# Mutating a minibinder against an HMA domain-containing protein

Our target is an HMA domain-containing protein from Neisseriaceae.

Target sequence: MSQSKMTITGLSNKADADKVAENTASVVGVKFVNVNYEQGFAIITHGDDFDAEAFKAAVNNLGFTAA

Starting binder: SSPEEDFREFYKELEKKNLSDVDVALMVFTIVSYLFKEFPDEVERIKEFLRNFFKENPEVREILKNNVGELEKMAKQNDKQSLVYLEKLKEIIN

Modelled complex:
């Protein structure tokens, strides 16, 4: 069990944060996602099998930018 | 696995990182939120475990207390349950 912090740009409101959390929940290894849209980051609780590139892709597909 | 095992594994990994106090607080709040969500029938067990953890690790307790404002910002920007989880954590570290 570990955690990652990812920068996410393009978030404007809580609805955007909800979209990120909802659409990244199924990414391999993801167990819990907290999003701060005002400062533009997520804290991700994940296993050792966490697919960080798939997480970034899911965020990018929503129109935001994950780094 | 148990909530205690998940938390201890998390903390072992956290200690390997060179994190700011704010990031420590955010990551601890996030794992605690996960535990309350994943083990909803074990709230009192989780609370008792965390009370003992913070007694043994007062520096982590102080980091959380000093950064409650940032934790409130995070909780407010997530689902309604995040505020409930934060209130439980605040009771534990008070």
């Amino acid at each position: 069990m570990s955690q990652s912090k990812m920068t996410i740009t393009g978030l404007s409101n809580k609805a955007d944060a909800d979209k990120v959390a909802e659409n990244t929940a199924s990414v391999v290894g993801v167990k819990f996602v907290n999003v701060n849209y005002e400062q533009g980051f997520a804290i991700i609780t994940h296993g050792d099998d966490f697919d960080a590139e798939a997480f970034k892709a899911a965020v990018n597909n929503l129109g935001f930018t994950a780094a | 696995s148990s909530p205690e095992e998940d938390f201890r594994e998390f903390y072992k990994e956290l200690e390997k990182k060179n994190l700011s106090d704010v990031d420590v607080a955010l990551m601890v709040f996030t794992i605690v939120s996960y535990l309350f969500k994943e083990f909803p029938d074990e709230v009192e067990r989780i609370k008792e475990f965390l009370r003992n953890f913070f007694k043994e690790n007062p520096e982590v307790r102080e980091i959380l207390k000093n950064n409650v404002g940032e934790l409130e910002k995070m909780a407010k920007q997530n689902d309604k349950q995040s505020l409930v989880y934060l209130e439980k954590l605040k009771e534990i570290i008070n």

Every structure and binding effect here is a computed prediction, and none should be taken as an experimental finding.

## Y34M

We begin in the binder's second helix, where Tyr34 rests against the target's Met1, Lys31, Phe32 and Thr45. Our candidate puts methionine there, and we compare it with the parent sequence, the best design so far. The prediction for Y34M is greatly weakened binding.

Methionine still reaches Met1, Phe32 and Thr45, but it loses Lys31. A broad, rigid ring probably covers this patch of the target's strands in a way that a slim, flexible chain cannot. We keep the tyrosine.

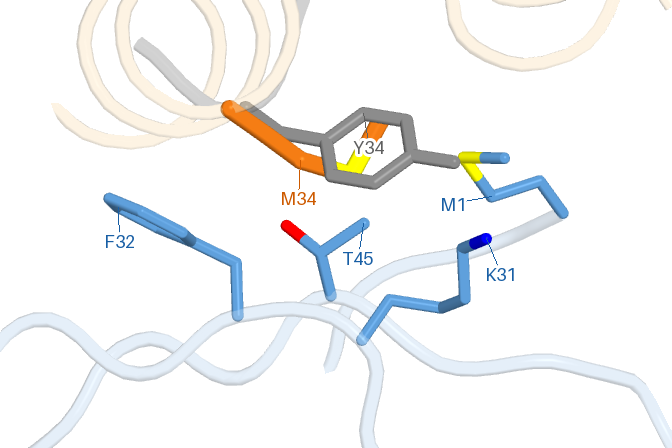
Y34M beside target Met1, Lys31, Phe32 and Thr45, with the old side chain in gray, the new one in orange and target residues in blue. Only one of the repeated predictions is pictured each time, with dashes for its possible hydrogen bonds; the text counts only contacts that most of the models share.

## E13V

In the binder's first helix, Glu13 lies against the target's Ser2, and this mutation makes it valine. For binding to the target, E13V is predicted to be harmful.

Valine only grazes the target's Met1 and Ser2. It may be too short to maintain the contact, and its branching near the backbone suits a helix less well. Glutamate stays.

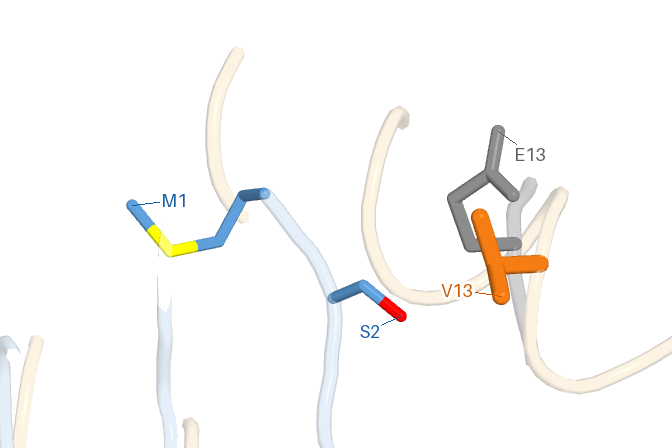
E13V near target Met1 and Ser2.

## N78S

Binder Asn78 sits in a loop after the fourth helix. It leans on the target's Asn34 and hydrogen-bonds to the backbone of Val35, while its own backbone bonds to Lys14. The N78S variant, set against the parent sequence, is a weaker binder in the model.

Serine keeps the Lys14 bond and forms one to Asn34, but lets go of Val35. It seems to lack the reach and shape of asparagine's amide, so we leave the parent sequence alone.

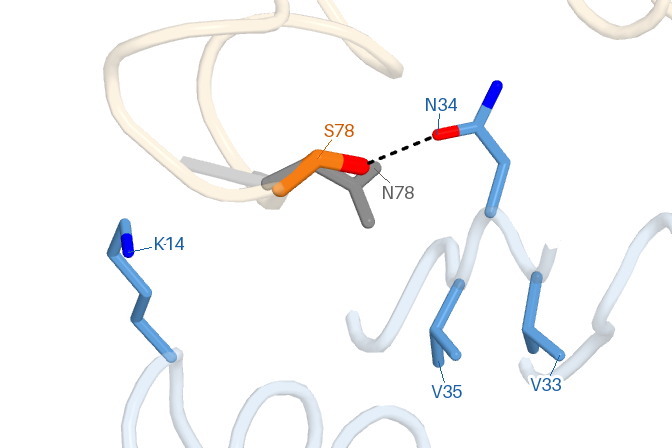
N78S with target Lys14, Val33, Asn34 and Val35.

## K17E

Now consider a charge reversal at binder Lys17, a loop residue that hydrogen-bonds to the backbone of the target's Gln3. The predicted call is that K17E does essentially nothing to binding.

Glutamate finds no lasting partner, and the backbone bond from binder Met27 to Gln3 disappears too. Apparently these bonds contribute little overall, perhaps because water can replace them. With nothing gained, we retain lysine.

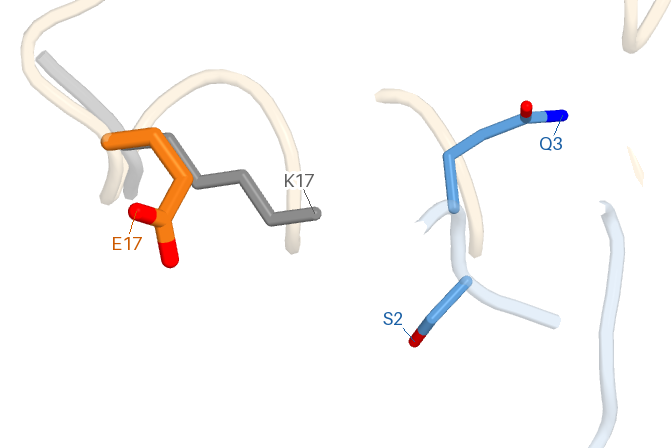
K17E near target Ser2 and Gln3.

## S33M

Ser33, on the binder's second helix, sits against the target's Phe32. Here it becomes methionine. Applied to the parent sequence, S33M is expected to disfavor binding strongly.

Methionine also touches Phe32, but binder Asn78 loses its packing on the target's Asn34 and its bond to the Val35 backbone. A hydrophobic chain beside an aromatic ring sounds attractive, yet serine may fit this spot in a way that helps seat the nearby loop. The mutation is dropped.

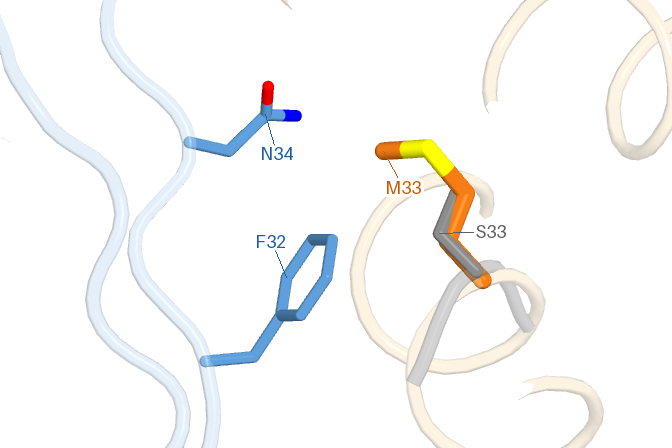
S33M beside target Phe32 and Asn34.

## N78D

We return to binder Asn78, with its contacts to the target's Lys14, Asn34 and Val35, and try aspartate. The computed call for N78D is weakened binding relative to the parent sequence.

Aspartate keeps the Lys14 bond and bonds to Asn34, but loses Val35. Although nearly the same shape as asparagine, it has no side-chain hydrogen-bond donor, which may explain that loss. Elsewhere, binder Phe10 gains contact with the target's Met1, Ser2 and Thr45, while binder Glu9 loses its packing on Met1 and Thr30 releases the target's Gln3 and its bond to Asn34. Asparagine remains.

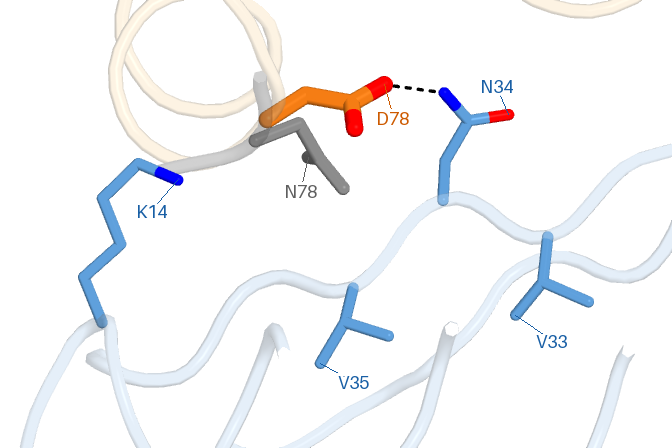
N78D with target Lys14, Val33, Asn34 and Val35.

## M74V

From the binder's fourth helix, Met74 stretches across the target's Asn34, Val35, Asn36 and Phe41. This candidate substitutes valine. For binding to the target, M74V is predicted to be very harmful.

Valine reaches only Asn36. Binder Gln77 also loses its hydrogen bonds to the target's Asn36 and the Glu38 backbone, and binder Asp6 comes off the target's Met1. Methionine's length and flexibility probably let it fill a space that valine leaves open, and we keep it.

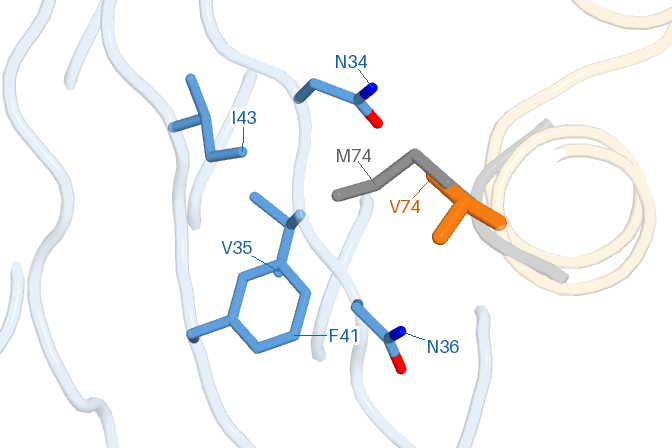
M74V against target Asn34, Val35, Asn36, Phe41 and Ile43.

## F10T

Phe10, in the binder's first helix, leans on the target's Gln3. We exchange its ring for threonine. The F10T variant is predicted to bind about as well as the parent sequence.

Threonine touches the target's Met1, Ser2 and Gln3. Binder Ile31 now meets Gln3, and binder Thr30 bonds to Gln3 in place of the target's Asn34, though Glu9 and Thr30 give up some packing. The gains and losses may simply cancel. The ring appears dispensable, but the mutation is not adopted.

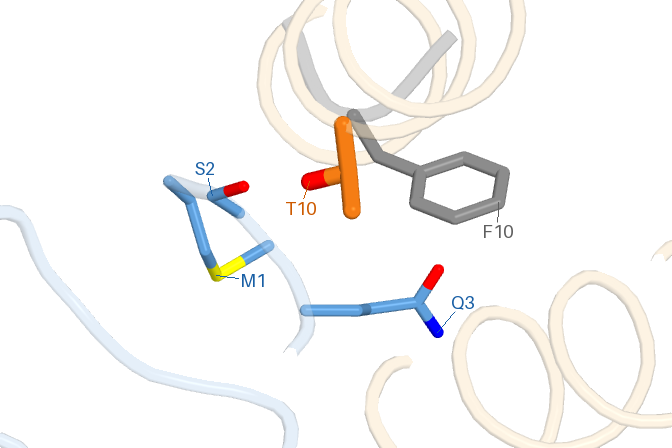
F10T near target Met1, Ser2 and Gln3.

## E13Y

Next we put tyrosine in place of binder Glu13, the neighbor of the target's Ser2. The predicted call is that E13Y sharply reduces binding.

This candidate cannot be placed on the target with confidence, so we have no reliable contacts to interpret. The bulky ring may fit poorly beside the start of the target chain, but that is a guess. We stay with glutamate.

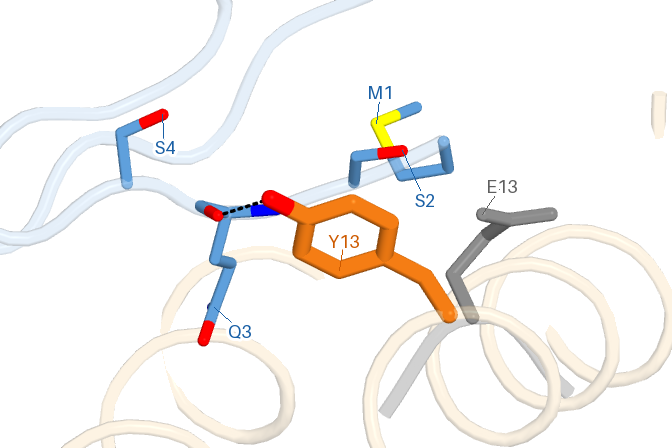
E13Y with target Met1, Ser2, Gln3 and Ser4.

## M74F

What about phenylalanine at binder Met74, which spans the target's Asn34, Val35, Asn36 and Phe41? Applied to the parent sequence, M74F disfavors binding in the model, though less severely than valine.

The ring keeps Asn34, Asn36 and Phe41 but misses Val35. Binder Tyr34 loses the target's Thr45, and binder Thr30 trades its packing on Gln3 and its bond to Asn34 for a bond to Gln3. Size probably recovers some coverage, while a stiff ring follows the surface less closely than methionine, which stays.

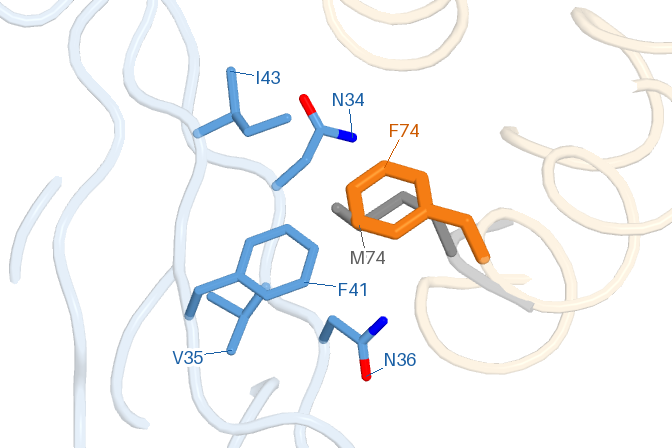
M74F against target Asn34, Val35, Asn36, Phe41 and Ile43.

## E13K

This candidate reverses the charge of binder Glu13, which lies against the target's Ser2. The prediction for E13K is weakened binding relative to the parent sequence.

Lysine packs against Ser2, hydrogen-bonds to it and forms a salt bridge with the target's Asp48, while binder Asp6 loses touch with the target's Met1. These contacts do not readily explain the decline. With valine, tyrosine and lysine all falling short, glutamate may have a role within the binder itself, and we keep it.

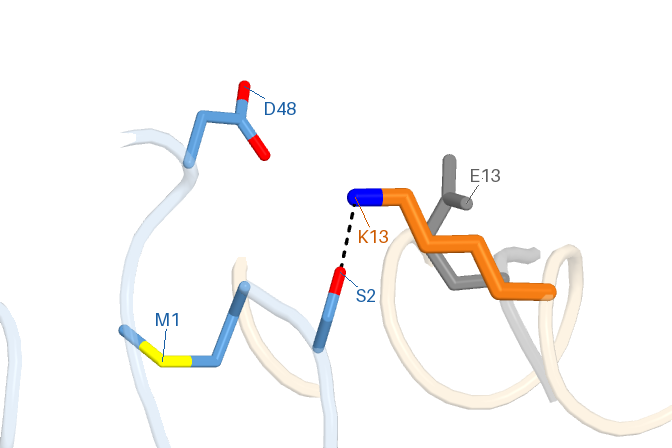
E13K with target Met1, Ser2 and Asp48.

## N78Q

Glutamine offers the same amide as binder Asn78, which contacts the target's Lys14, Asn34 and Val35, on a chain one carbon longer. For binding to the target, N78Q is computed to be harmful.

Glutamine preserves those contacts, but binder Thr30 loses its packing on the target's Gln3 and its bond to Asn34. F10T tolerates those same losses, so they are unlikely to be the whole story. Taken with serine and aspartate, this suggests that the site needs an amide at just the right distance. Asn78 is retained.

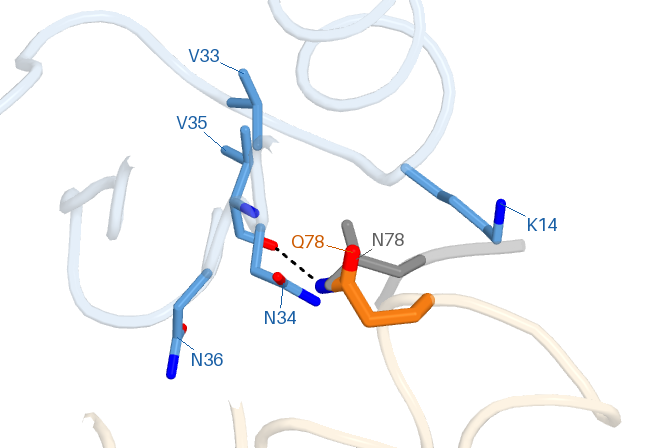
N78Q with target Lys14, Val33, Asn34, Val35 and Asn36.

## E70D

Glu70, on the binder's fourth helix, only brushes the target's Gln39, and we shorten it to aspartate. The E70D variant is an equivalent binder to the parent sequence, according to the prediction.

Aspartate has the same charge and the same faint contact, so the target probably notices little difference. We carry on with glutamate.

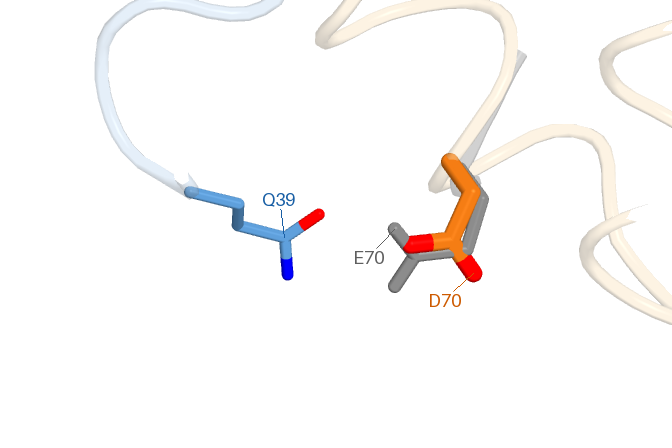
E70D near target Gln39.

## M27R

Met27, in the binder's second helix, rests on the target's Gln3 and hydrogen-bonds to it through the backbone. Now we try arginine. The predicted call is that M27R enhances binding.

Arginine keeps both interactions and extends to the target's Ile43. Binder Ile31 now meets the target's Met1, and binder Tyr85 meets Phe32, while binder Lys17 and Thr30 lose their contacts with Gln3. No new salt bridge appears, so the benefit probably comes from the long chain's packing and a resettling of the interface. M27R joins the parent sequence.

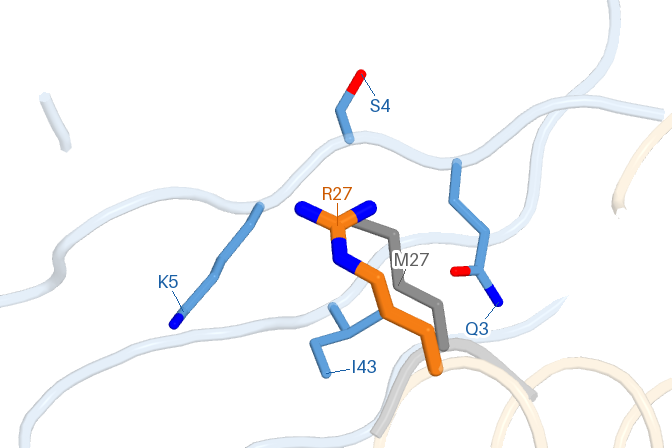
M27R with target Gln3, Ser4, Lys5 and Ile43.

## E91G

Glu91 lies in the binder's fifth helix and has no persistent contact with the target. This mutation makes it glycine. Applied to the parent sequence, which now carries M27R, E91G is predicted to favor binding.

Glycine makes no lasting contact either, so the interface does not explain the gain. Removing a charge or loosening the end of the helix could act indirectly, but that is speculation. We carry E91G forward.

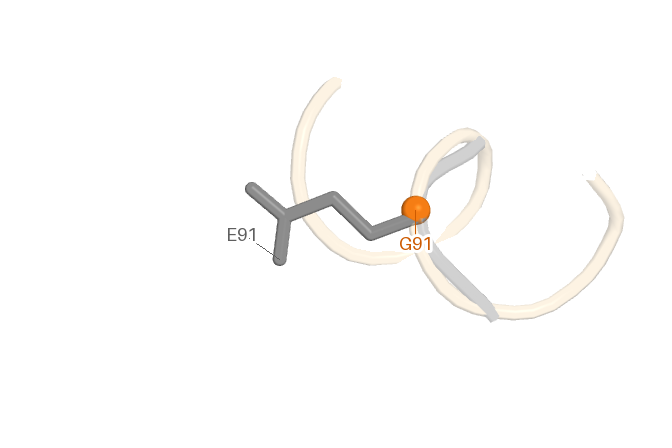
E91G, with no target residue close enough to be drawn.

## I31M

In the current parent sequence, Ile31 on the binder's second helix touches the target's Met1. We replace it with methionine. The computed call for I31M is improved binding.

The partner is still Met1, so no new contact accounts for this. An unbranched, flexible chain may mold itself better to that residue, and it also suits a helix well. I31M is kept alongside M27R and E91G.

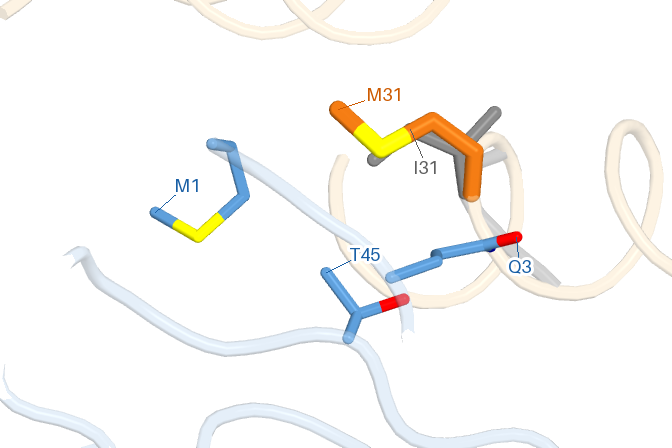
I31M with target Met1, Gln3 and Thr45.

## S33A

Back at binder Ser33, against the target's Phe32, alanine removes just the hydroxyl. For binding to the target, S33A is predicted to be very harmful.

Alanine still touches Phe32, and the contacts offer no explanation. Since both methionine and alanine fare badly, size alone cannot be the issue. The hydroxyl may matter for local fit or structure, although serine shows no hydrogen bond to the target. Serine stays.

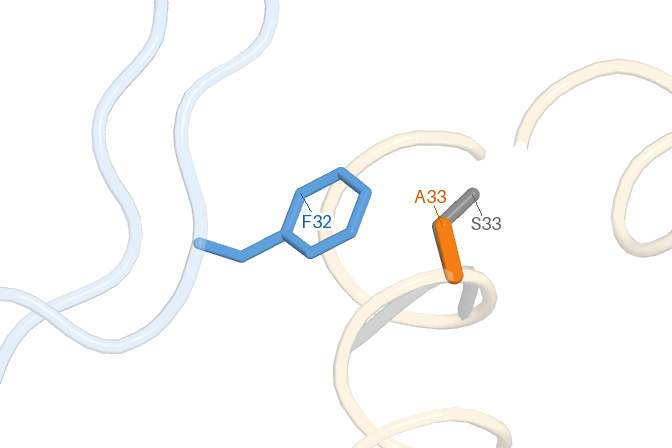
S33A beside target Phe32.

## F29K

Phe29, on the binder's second helix, makes only glancing contact with the target's Asn34. This candidate makes it lysine. The F29K variant, set against the parent sequence, is a much weaker binder in the model.

Lysine has no stable partner on the target. Binder Met74 and Asn78 both stop packing on the target's Asn34, and Asn78 exchanges its bond to the Val35 backbone for one to Asn34, while binder Thr30 picks up the target's Phe32. The ring probably supports Met74 and Asn78 from within the binder, so we keep it.

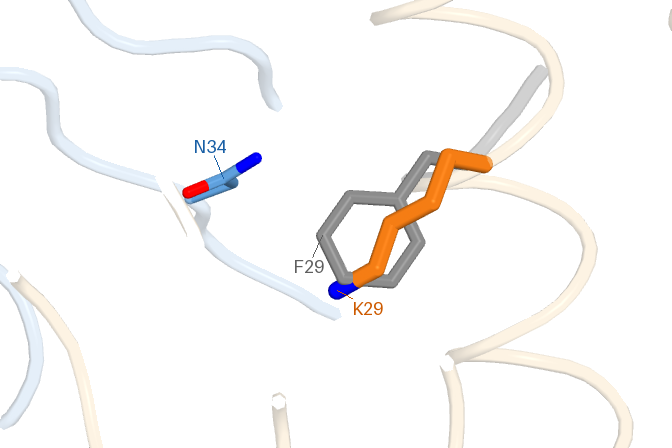
F29K near target Asn34.

## What the target wants from a binder

The best design overall carries M27R+I31M+E91G. It is predicted to bind far better than the starting design, with a confidently modelled interface.

Final binder: SSPEEDFREFYKELEKKNLSDVDVALRVFTMVSYLFKEFPDEVERIKEFLRNFFKENPEVREILKNNVGELEKMAKQNDKQSLVYLEKLKGIIN

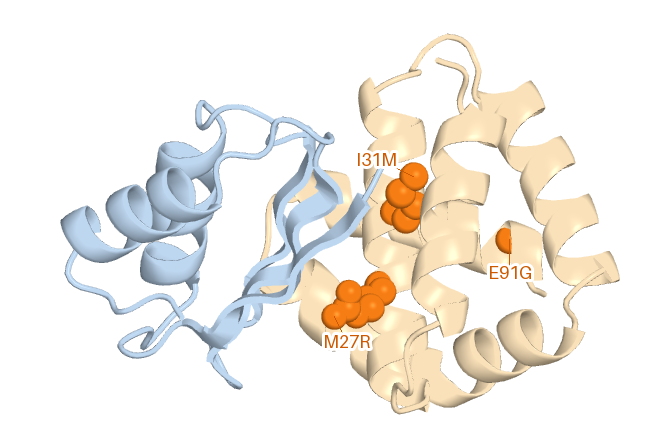
The whole final complex, with the target in pale blue, the binder in pale orange and side chains that differ from the start as orange spheres.

The predictions favor a binder that lays its second helix across the target's strands. On that helix, they favor a broad aromatic ring at position 34, covering the target's Met1, Lys31, Phe32 and Thr45, and serine at 33, against Phe32. Long, flexible chains do well nearby, with arginine at 27 reaching the target's Gln3 and Ile43, and methionine at 31 meeting its Met1.

Around the target's Asn34 to Asn36, they favor methionine at binder position 74 and asparagine's short amide at 78, bonded to the target's Val35 backbone, with binder Phe29 as a likely support. Binder Asp23 pairs with the target's Lys5, and binder Gln77 bonds to the backbone of the target's Tyr37 and Glu38, but neither is mutated here, so their importance is untested.

Binder positions 10, 17 and 70 tolerate the mutations tried, and glycine at 91 helps for reasons that remain unclear. The predictions argue against replacing Ser33 or Glu13, removing the rings at 29 and 34, shortening or stiffening Met74, and changing the length or charge of Asn78. They also caution against judging a mutation by its own contacts alone, since a new salt bridge can accompany weaker predicted binding and a residue that hardly meets the target can matter greatly.